Designing a minibinder for a sigma-54 dependent transcriptional regulator

The starting design is a 73-residue minibinder that lays its second and third helices against a sigma-54 dependent transcriptional regulator from Erythrobacteraceae. All structures and outcomes here are computed predictions, not assay results.

Target sequence: MSQETHPTVVIVEDDPILSFMMGEMCRSAGFPVAGSAVSANEAMRLVEWEKPDFLILDFNLEGDRNGLELISEAKERHPKLSTILVTAWDINDIASRMEGKQPDRILRKPVLPHVLMEVIEHIQELRELASAQVALEPSMAASPGRSH

Starting binder: RFEEIVEKLEEMFDDEDMDFDEAWILFFELSDALKAFSFDDFDDDDDKEYLLAFFVLFRKFFEKFEEKRRKRR

Co-folded model of the target and the binder:
């Protein structure tokens, strides 16, 4: 098995079986799982330590903070982190609670494997296009703002 | 209940045209049933048996899922 680089994922889900299911889905799609957490505090420590490309999280978490509160903090501290909220709640109920930074995607439970994979691949494609546009600026090879 | 879902999954695995979305939903339902056990102790052999059955079936699901995904890409 030879793989060059793949975006990494941190999963935040307090149900251990659902966390396992989602982790296996991500791994099967070629996205390494850097870790999993059951609370917002654990998740922030993993994000700081592992620096994942994706955070996939449930709205309901252990402790006193929910998934939207975690997303808002995580994106403020790590603006390039992509976030996918997974919820059994009605999307209108979630929308009424959104303040601050918002998730990049919201998916309804149960999350189907092809849906999650398509979302991650789409977001990764957008991230790669943004990187390619920066590389196309005329002074990119000699820019004093980029280190060589 | 749990056993009925297991039998359905086993039948689906014998079908070359199994519906992976339907199977995934059944695994989600199995996970809910296992959550009801609370996993608060290890003195119930039935709980261990249900958990083993879940993981065995789930591994078979992903073996088939990965095989079909490679052919469809």
């Amino acid at each position: 098995m030879s793989q060059e680089t793949h975006p990494t994922v941190v999963i935040v889900e307090d149900d251990p079986i659902l966390s396992f299911m989602m982790g296996e889905m991500c791994r099967s799609a070629g996205f390494p799982v850097a870790g999993s957490a059951v609370s917002a505090n654990e998740a922030m420590r993993l994000v700081e330590w592992e620096k994942p490309d994706f955070l996939i999280l449930d709205f309901n978490l252990e402790g006193d903070r929910n998934g939207l509160e975690l997303i808002s903090e995580a994106k403020e501290r790590h603006p390039k982190l992509s976030t996918i909220l997974v919820t059994a709640w009605d999307i209108n109920d979630i929308a009424s609670r959104m303040e601050g930074k918002q998730p990049d995607r919201i998916l309804r439970k149960p999350v189907l494997p092809h849906v999650l994979m398509e979302v991650i691949e789409h977001i990764q494609e957008l991230r790669e296009l943004a990187s390619a546009q920066v590389a196309l600026e005329p002074s990119m090879a000699a820019s004093p703002g980029r280190s060589h | 209940r749990f056993e009925e879902i297991v039998e359905k999954l086993e039948e689906m695995f014998d079908d070359e045209d199994m519906d992976f979305d339907e199977a995934w939903i059944l695994f989600f339902e199995l996970s809910d049933a296992l959550k009801a056990f609370s996993f608060d102790d290890f003195d119930d052999d039935d709980d261990k048996e249900y958990l083993l059955a879940f993981f065995v079936l789930f591994r078979k699901f992903f073996e088939k899922f990965e095989e079909k995904r490679r052919k469809r890409r």

The site is largely hydrophobic. From binder helix 2, Trp24 lies against target Met21, Met25, Leu112 and Pro113, beside binder Phe28 on target Leu18 and Pro110. From helix 3, binder Phe54, Phe55, Phe58, Phe62 and Phe65 run across the target from Ile17 to Met117. Each mutant is built from, and compared with, the incumbent, the best design so far.

Problem. What does D21P+F54H+F55L do?

Solution. The modelled interface deteriorates, and no reliable placement emerges. Binder Asp21 had touched target Leu112 and hydrogen-bonded to His114, while the binder phenylalanines covered target Ile17, Phe20 and Met21. Proline cannot keep that side-chain bond and histidine is more polar than phenylalanine, but the edits' effects cannot be separated.

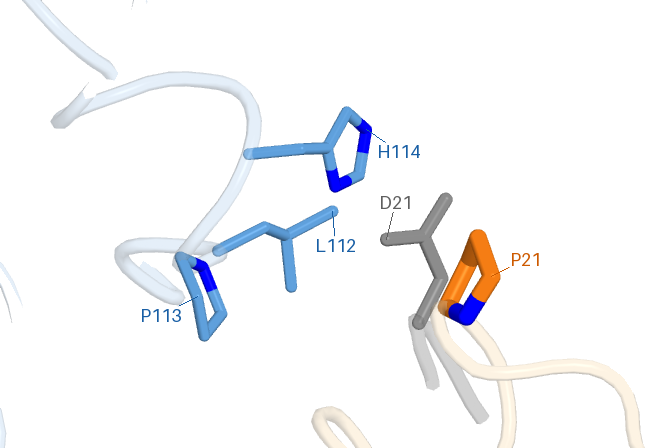
D21P near target Leu112, Pro113 and His114, with the old side chain gray, the new one orange and target residues blue. In every panel, a dashed line is a polar contact in that particular model; the text goes by what most predictions agree on, which may be fewer bonds.

Problem. How does F58Y, in helix 3, fare?

Solution. It is predicted to weaken binding. Binder Phe58 rests on target Phe20, Met21 and Glu24, whereas the mutant's position is uncertain. The added hydroxyl may lack room or a partner there.

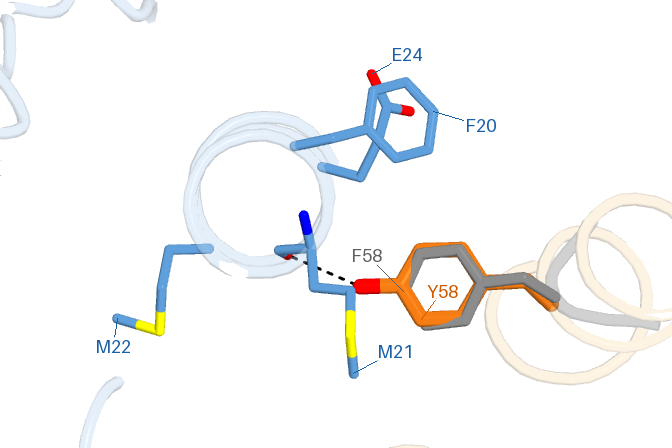
F58Y beside target Phe20, Met21 and Glu24.

Problem. What follows from L34W+F55R?

Solution. The pair is computed to be unfavorable, with no dependable docking. Binder Leu34 had met target Ile17, and binder Phe55 target Phe20. Tryptophan's bulk or arginine's charge could be responsible.

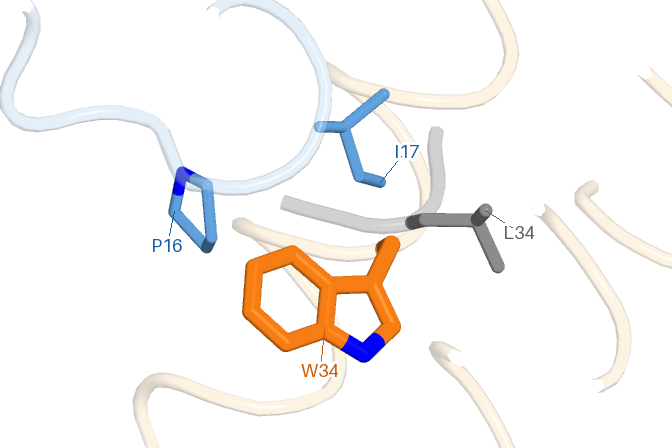
L34W near target Pro16 and Ile17.

Problem. What happens with D21L, in helix 2?

Solution. Predicted binding is reduced, and the model cannot place the binder with confidence. Leucine could suit target Leu112 but cannot hydrogen-bond to target His114, suggesting that hydrophobic contact is insufficient here.

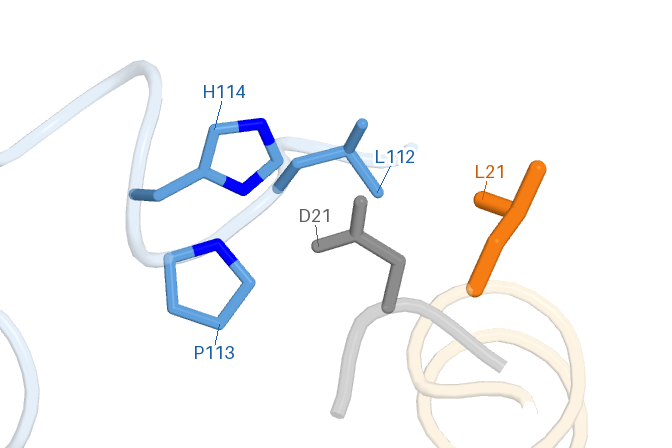
D21L near target Leu112 and His114.

Problem. And D21N?

Solution. This edit is predicted to be damaging, again leaving the arrangement unresolved. Asparagine keeps aspartate's size and can hydrogen-bond, so the negative charge beside target His114 may be what matters.

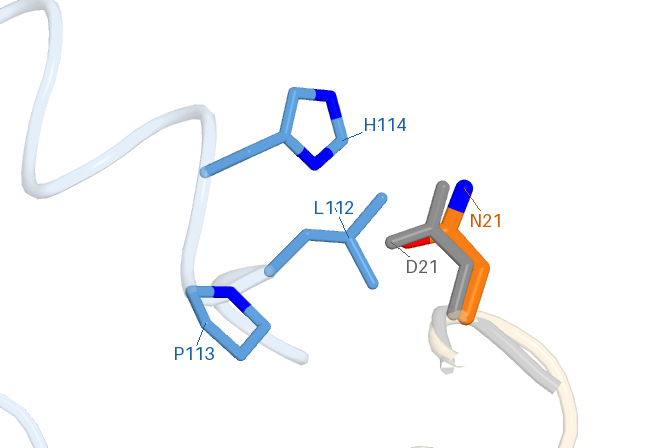
D21N near target Leu112 and His114.

Problem. What does W24F+F28Y do to helix 2?

Solution. The modelled interface improves, and this mutant becomes the incumbent. Binder Phe24 keeps tryptophan's hydrophobic partners but loses its hydrogen bond to the target's Val111 backbone. Binder Tyr28 takes up that bond and also reaches target Met21. Elsewhere, binder Phe61 meets target Pro113, and binder Glu66 hydrogen-bonds to target Ser28. The rings may fit better together, though neither edit alone can be credited.

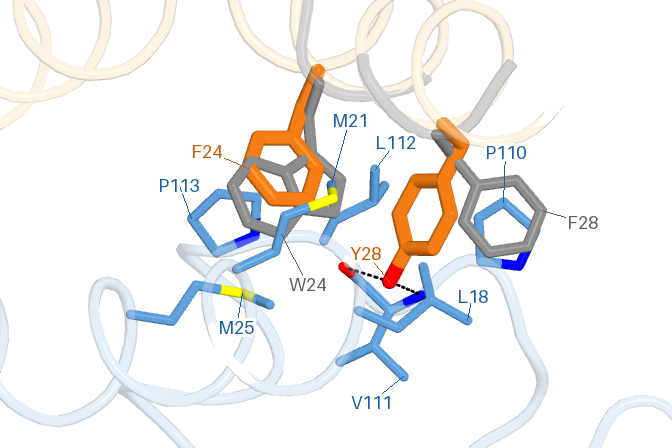
W24F+F28Y among target Leu18, Met21, Met25, Val111 and Leu112.

Problem. How does D21R+F24L+F58M compare?

Solution. Predicted binding is sharply reduced, and no trustworthy complex forms. The binder reverses its charge beside target His114 and gives up both rings flanking target Met21, any of which could contribute.

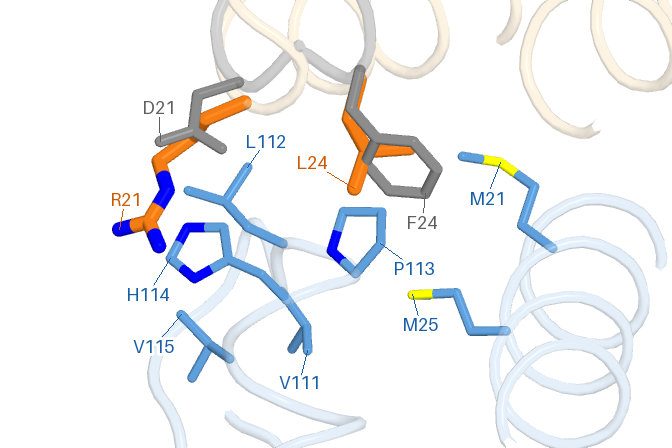
F24L and D21R, laid onto the earlier design's pose, near target Met21, Leu112 and His114.

Problem. What about D21R+Y28F+R73Y?

Solution. It is computed to be strongly unfavorable. Binder Arg21 touches target His114 without a hydrogen bond and leaves Leu112. Binder Phe28 loses the bond to target Val111 and spreads onto Met25 and Leu112, while binder Phe24 loses those residues and target Met21. Binder position 73 has no lasting contact either way. Rearranged packing and the lost aspartate are both plausible causes.

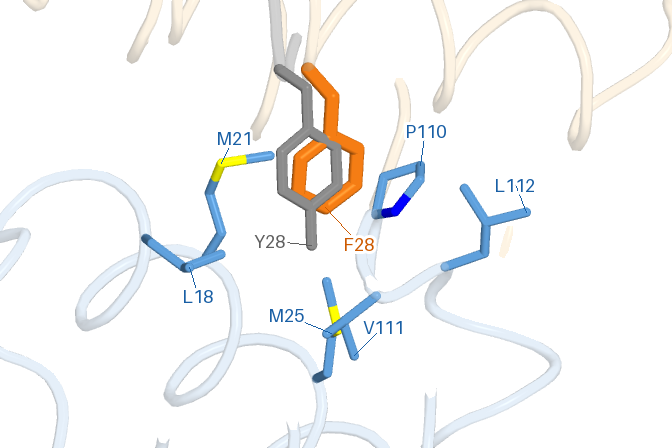
Y28F among target Leu18, Met21, Met25, Val111 and Leu112.

Problem. What is the effect of F62Y, in helix 3?

Solution. The edit is predicted to weaken binding. Binder Tyr62 keeps target Glu24, Met25 and Ser28 but loses Pro113, which phenylalanine reached in the incumbent. The longer, more polar side chain may fit poorly.

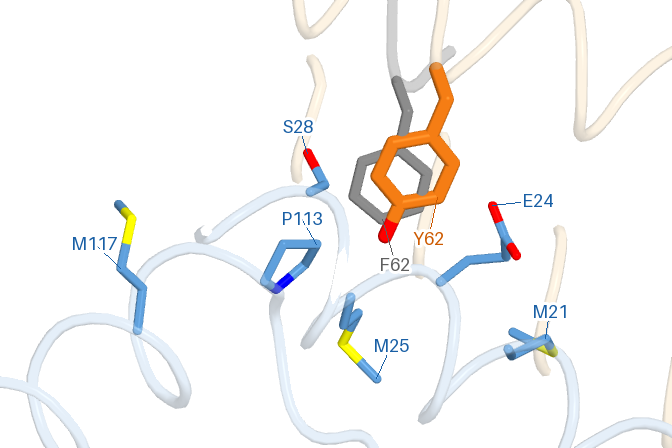
F62Y near target Glu24, Met25, Ser28 and Pro113.

Problem. How does F65I fare?

Solution. The modelled interface deteriorates. Binder Phe65 covered target Pro113 and Met117, but isoleucine holds no stable contact, probably because it is too short. Binder Phe61 also leaves target Pro113, and the hydrogen bonds from binder Tyr28 and Glu66 disappear.

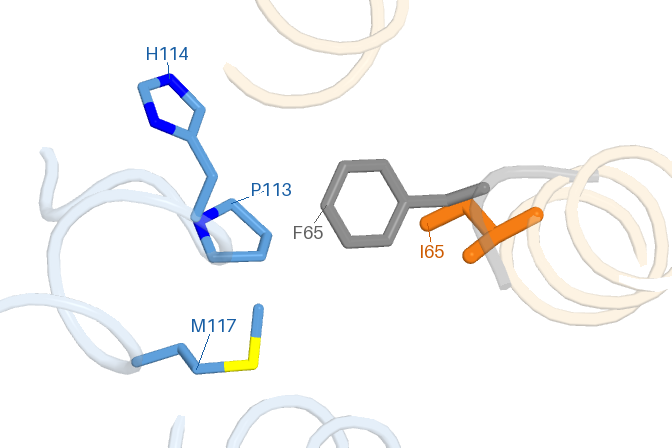
F65I near target Pro113 and Met117.

Problem. What does F62M do?

Solution. It is predicted to be advantageous and is carried forward. Binder Met62 keeps target Glu24 and Met25 but releases Ser28 and Pro113. Binder Phe24 gains target Val111, while binder Ile25 loses target Leu112 and binder Tyr28 loses target Met21 and its hydrogen bond. These contacts do not explain the gain, though a flexible chain may settle more easily than either ring.

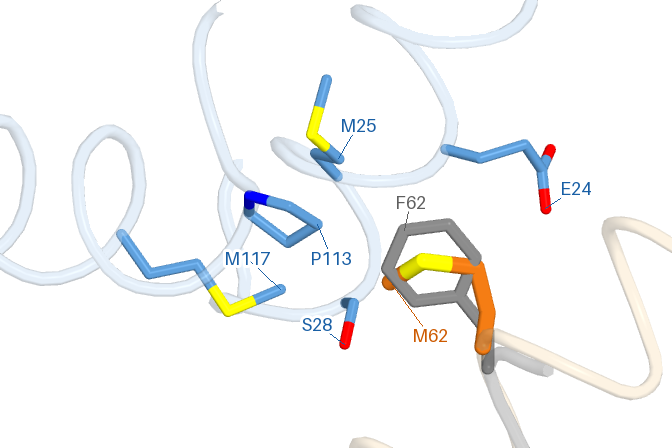
F62M near target Glu24, Met25, Ser28 and Pro113.

Problem. What follows from F24N+F27W+F58P?

Solution. The combination is predicted to be severely damaging, with no credible binding geometry. Binder Phe27, which only grazed target Met21, grows larger, while the rings on either side of that methionine disappear. Asparagine is polar for this patch, and proline probably disturbs helix 3.

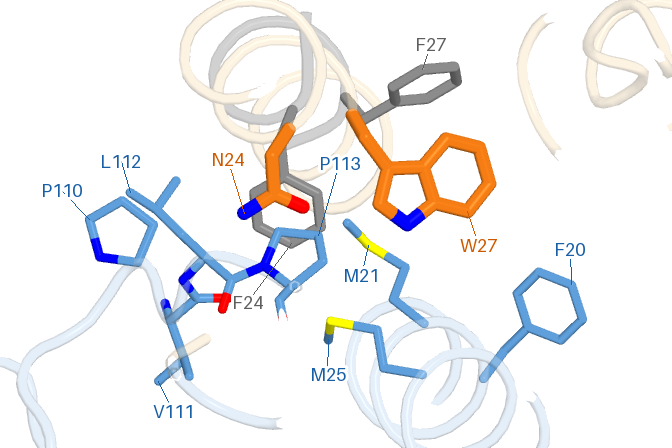
F24N and F27W, laid onto the earlier design's pose, near target Met21, Met25 and Leu112.

Problem. How does S31G+F54L+F58H compare?

Solution. Predicted binding falls steeply, and the placement becomes uncertain. Binder Ser31 touched target Ile17, and the binder phenylalanines together covered target Ile17, Phe20, Met21 and Glu24. Smaller or more polar replacements probably cover this surface poorly, and glycine may loosen helix 2.

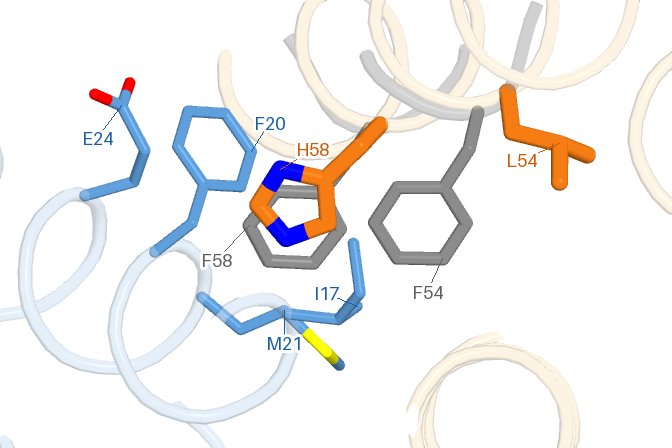
F58H and F54L, laid onto the earlier design's pose, near target Ile17, Phe20, Met21 and Glu24.

Problem. What happens with K35R, in helix 2?

Solution. Predicted binding is essentially unchanged, so the incumbent stays. Binder Lys35 only brushes target Asp15, whereas arginine forms a salt bridge with it. Such a peripheral pair may gain little over contact with water.

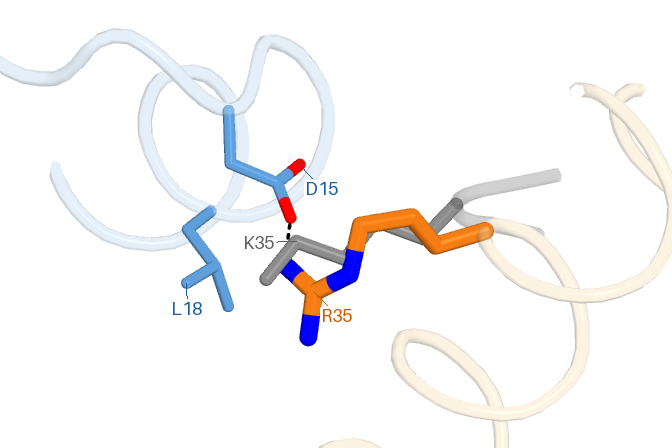
K35R near target Asp15 and Leu18.

Problem. What does F24Y+Y28V+R69L do?

Solution. It is computed to be unfavorable. Binder Tyr24 loses target Val111 and Leu112, and binder Val28 keeps target Leu18 but loses Lys109 and Pro110. Binder Leu69 still touches target Met117 but cannot make arginine's salt bridge to Glu121. The weaker hold on the target loop and the lost charge could both matter.

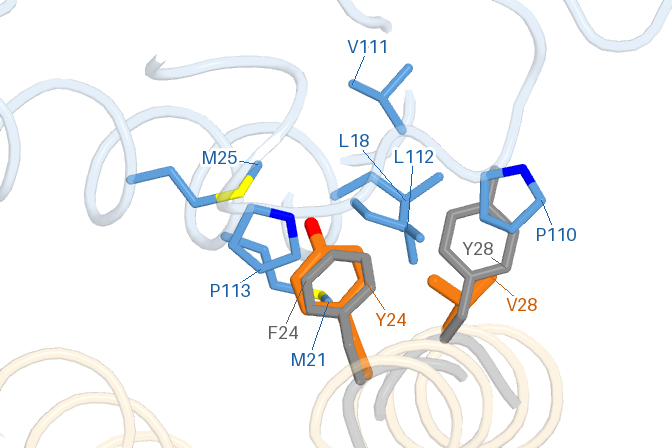
F24Y+Y28V near target Leu18, Pro110, Val111 and Leu112.

Problem. What is the effect of R1G+F55K+E63A?

Solution. It is predicted to strengthen binding and becomes the incumbent. Binder positions 1 and 63 have no persistent target contact before or after. Binder Lys55 keeps target Phe20, presumably through its hydrocarbon stem, and binder Arg59 now meets that ring too. Which edit helps is unresolved.

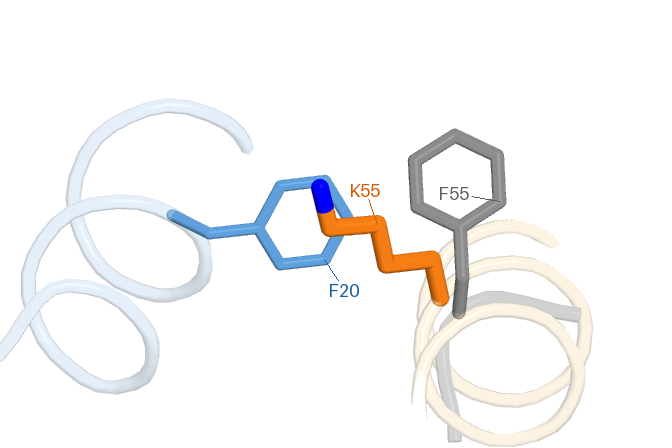
F55K beside target Phe20.

The best design overall carries R1G+W24F+F28Y+F55K+F62M+E63A. Its interface is modelled with confidence, and its predicted binding is far better than at the start.

Final binder: GFEEIVEKLEEMFDDEDMDFDEAFILFYELSDALKAFSFDDFDDDDDKEYLLAFKVLFRKFMAKFEEKRRKRR

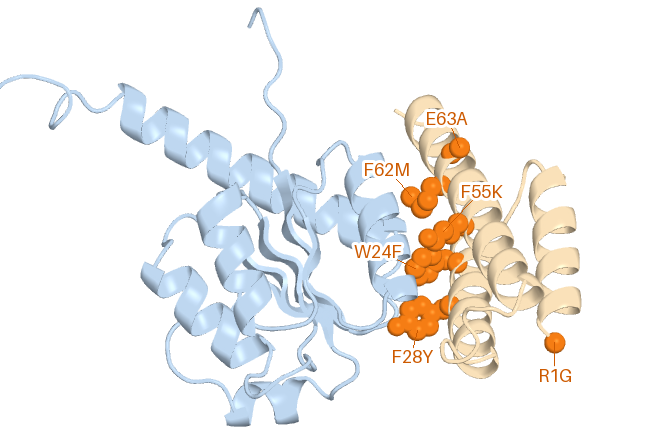
The final complex, with the target pale blue, the binder pale orange and side chains that differ from the start as orange spheres.

For this target, the predictions favor an aromatic center: binder Phe24 and Tyr28 against target Leu18, Met21, Met25 and the Pro110 loop, binder Phe54 and Phe58 over target Phe20 and Met21, and binder Phe65 over target Pro113 and Met117. They prefer flexible methionine at binder position 62, beside target Met25, and aspartate at binder position 21, beside target His114.

The rim accommodates positive charge. In the final model, binder Lys55 lies against target Phe20, and binder Lys35, Arg59 and Arg69 pair with target Asp15, Glu24 and Glu121, respectively, although an added salt bridge need not help. The predictions disfavor replacing binder Asp21, putting tyrosine at binder position 58 or 62, and shortening binder Phe65. Less directly, the combined edits argue against helical prolines and against trading the central rings for small or polar side chains.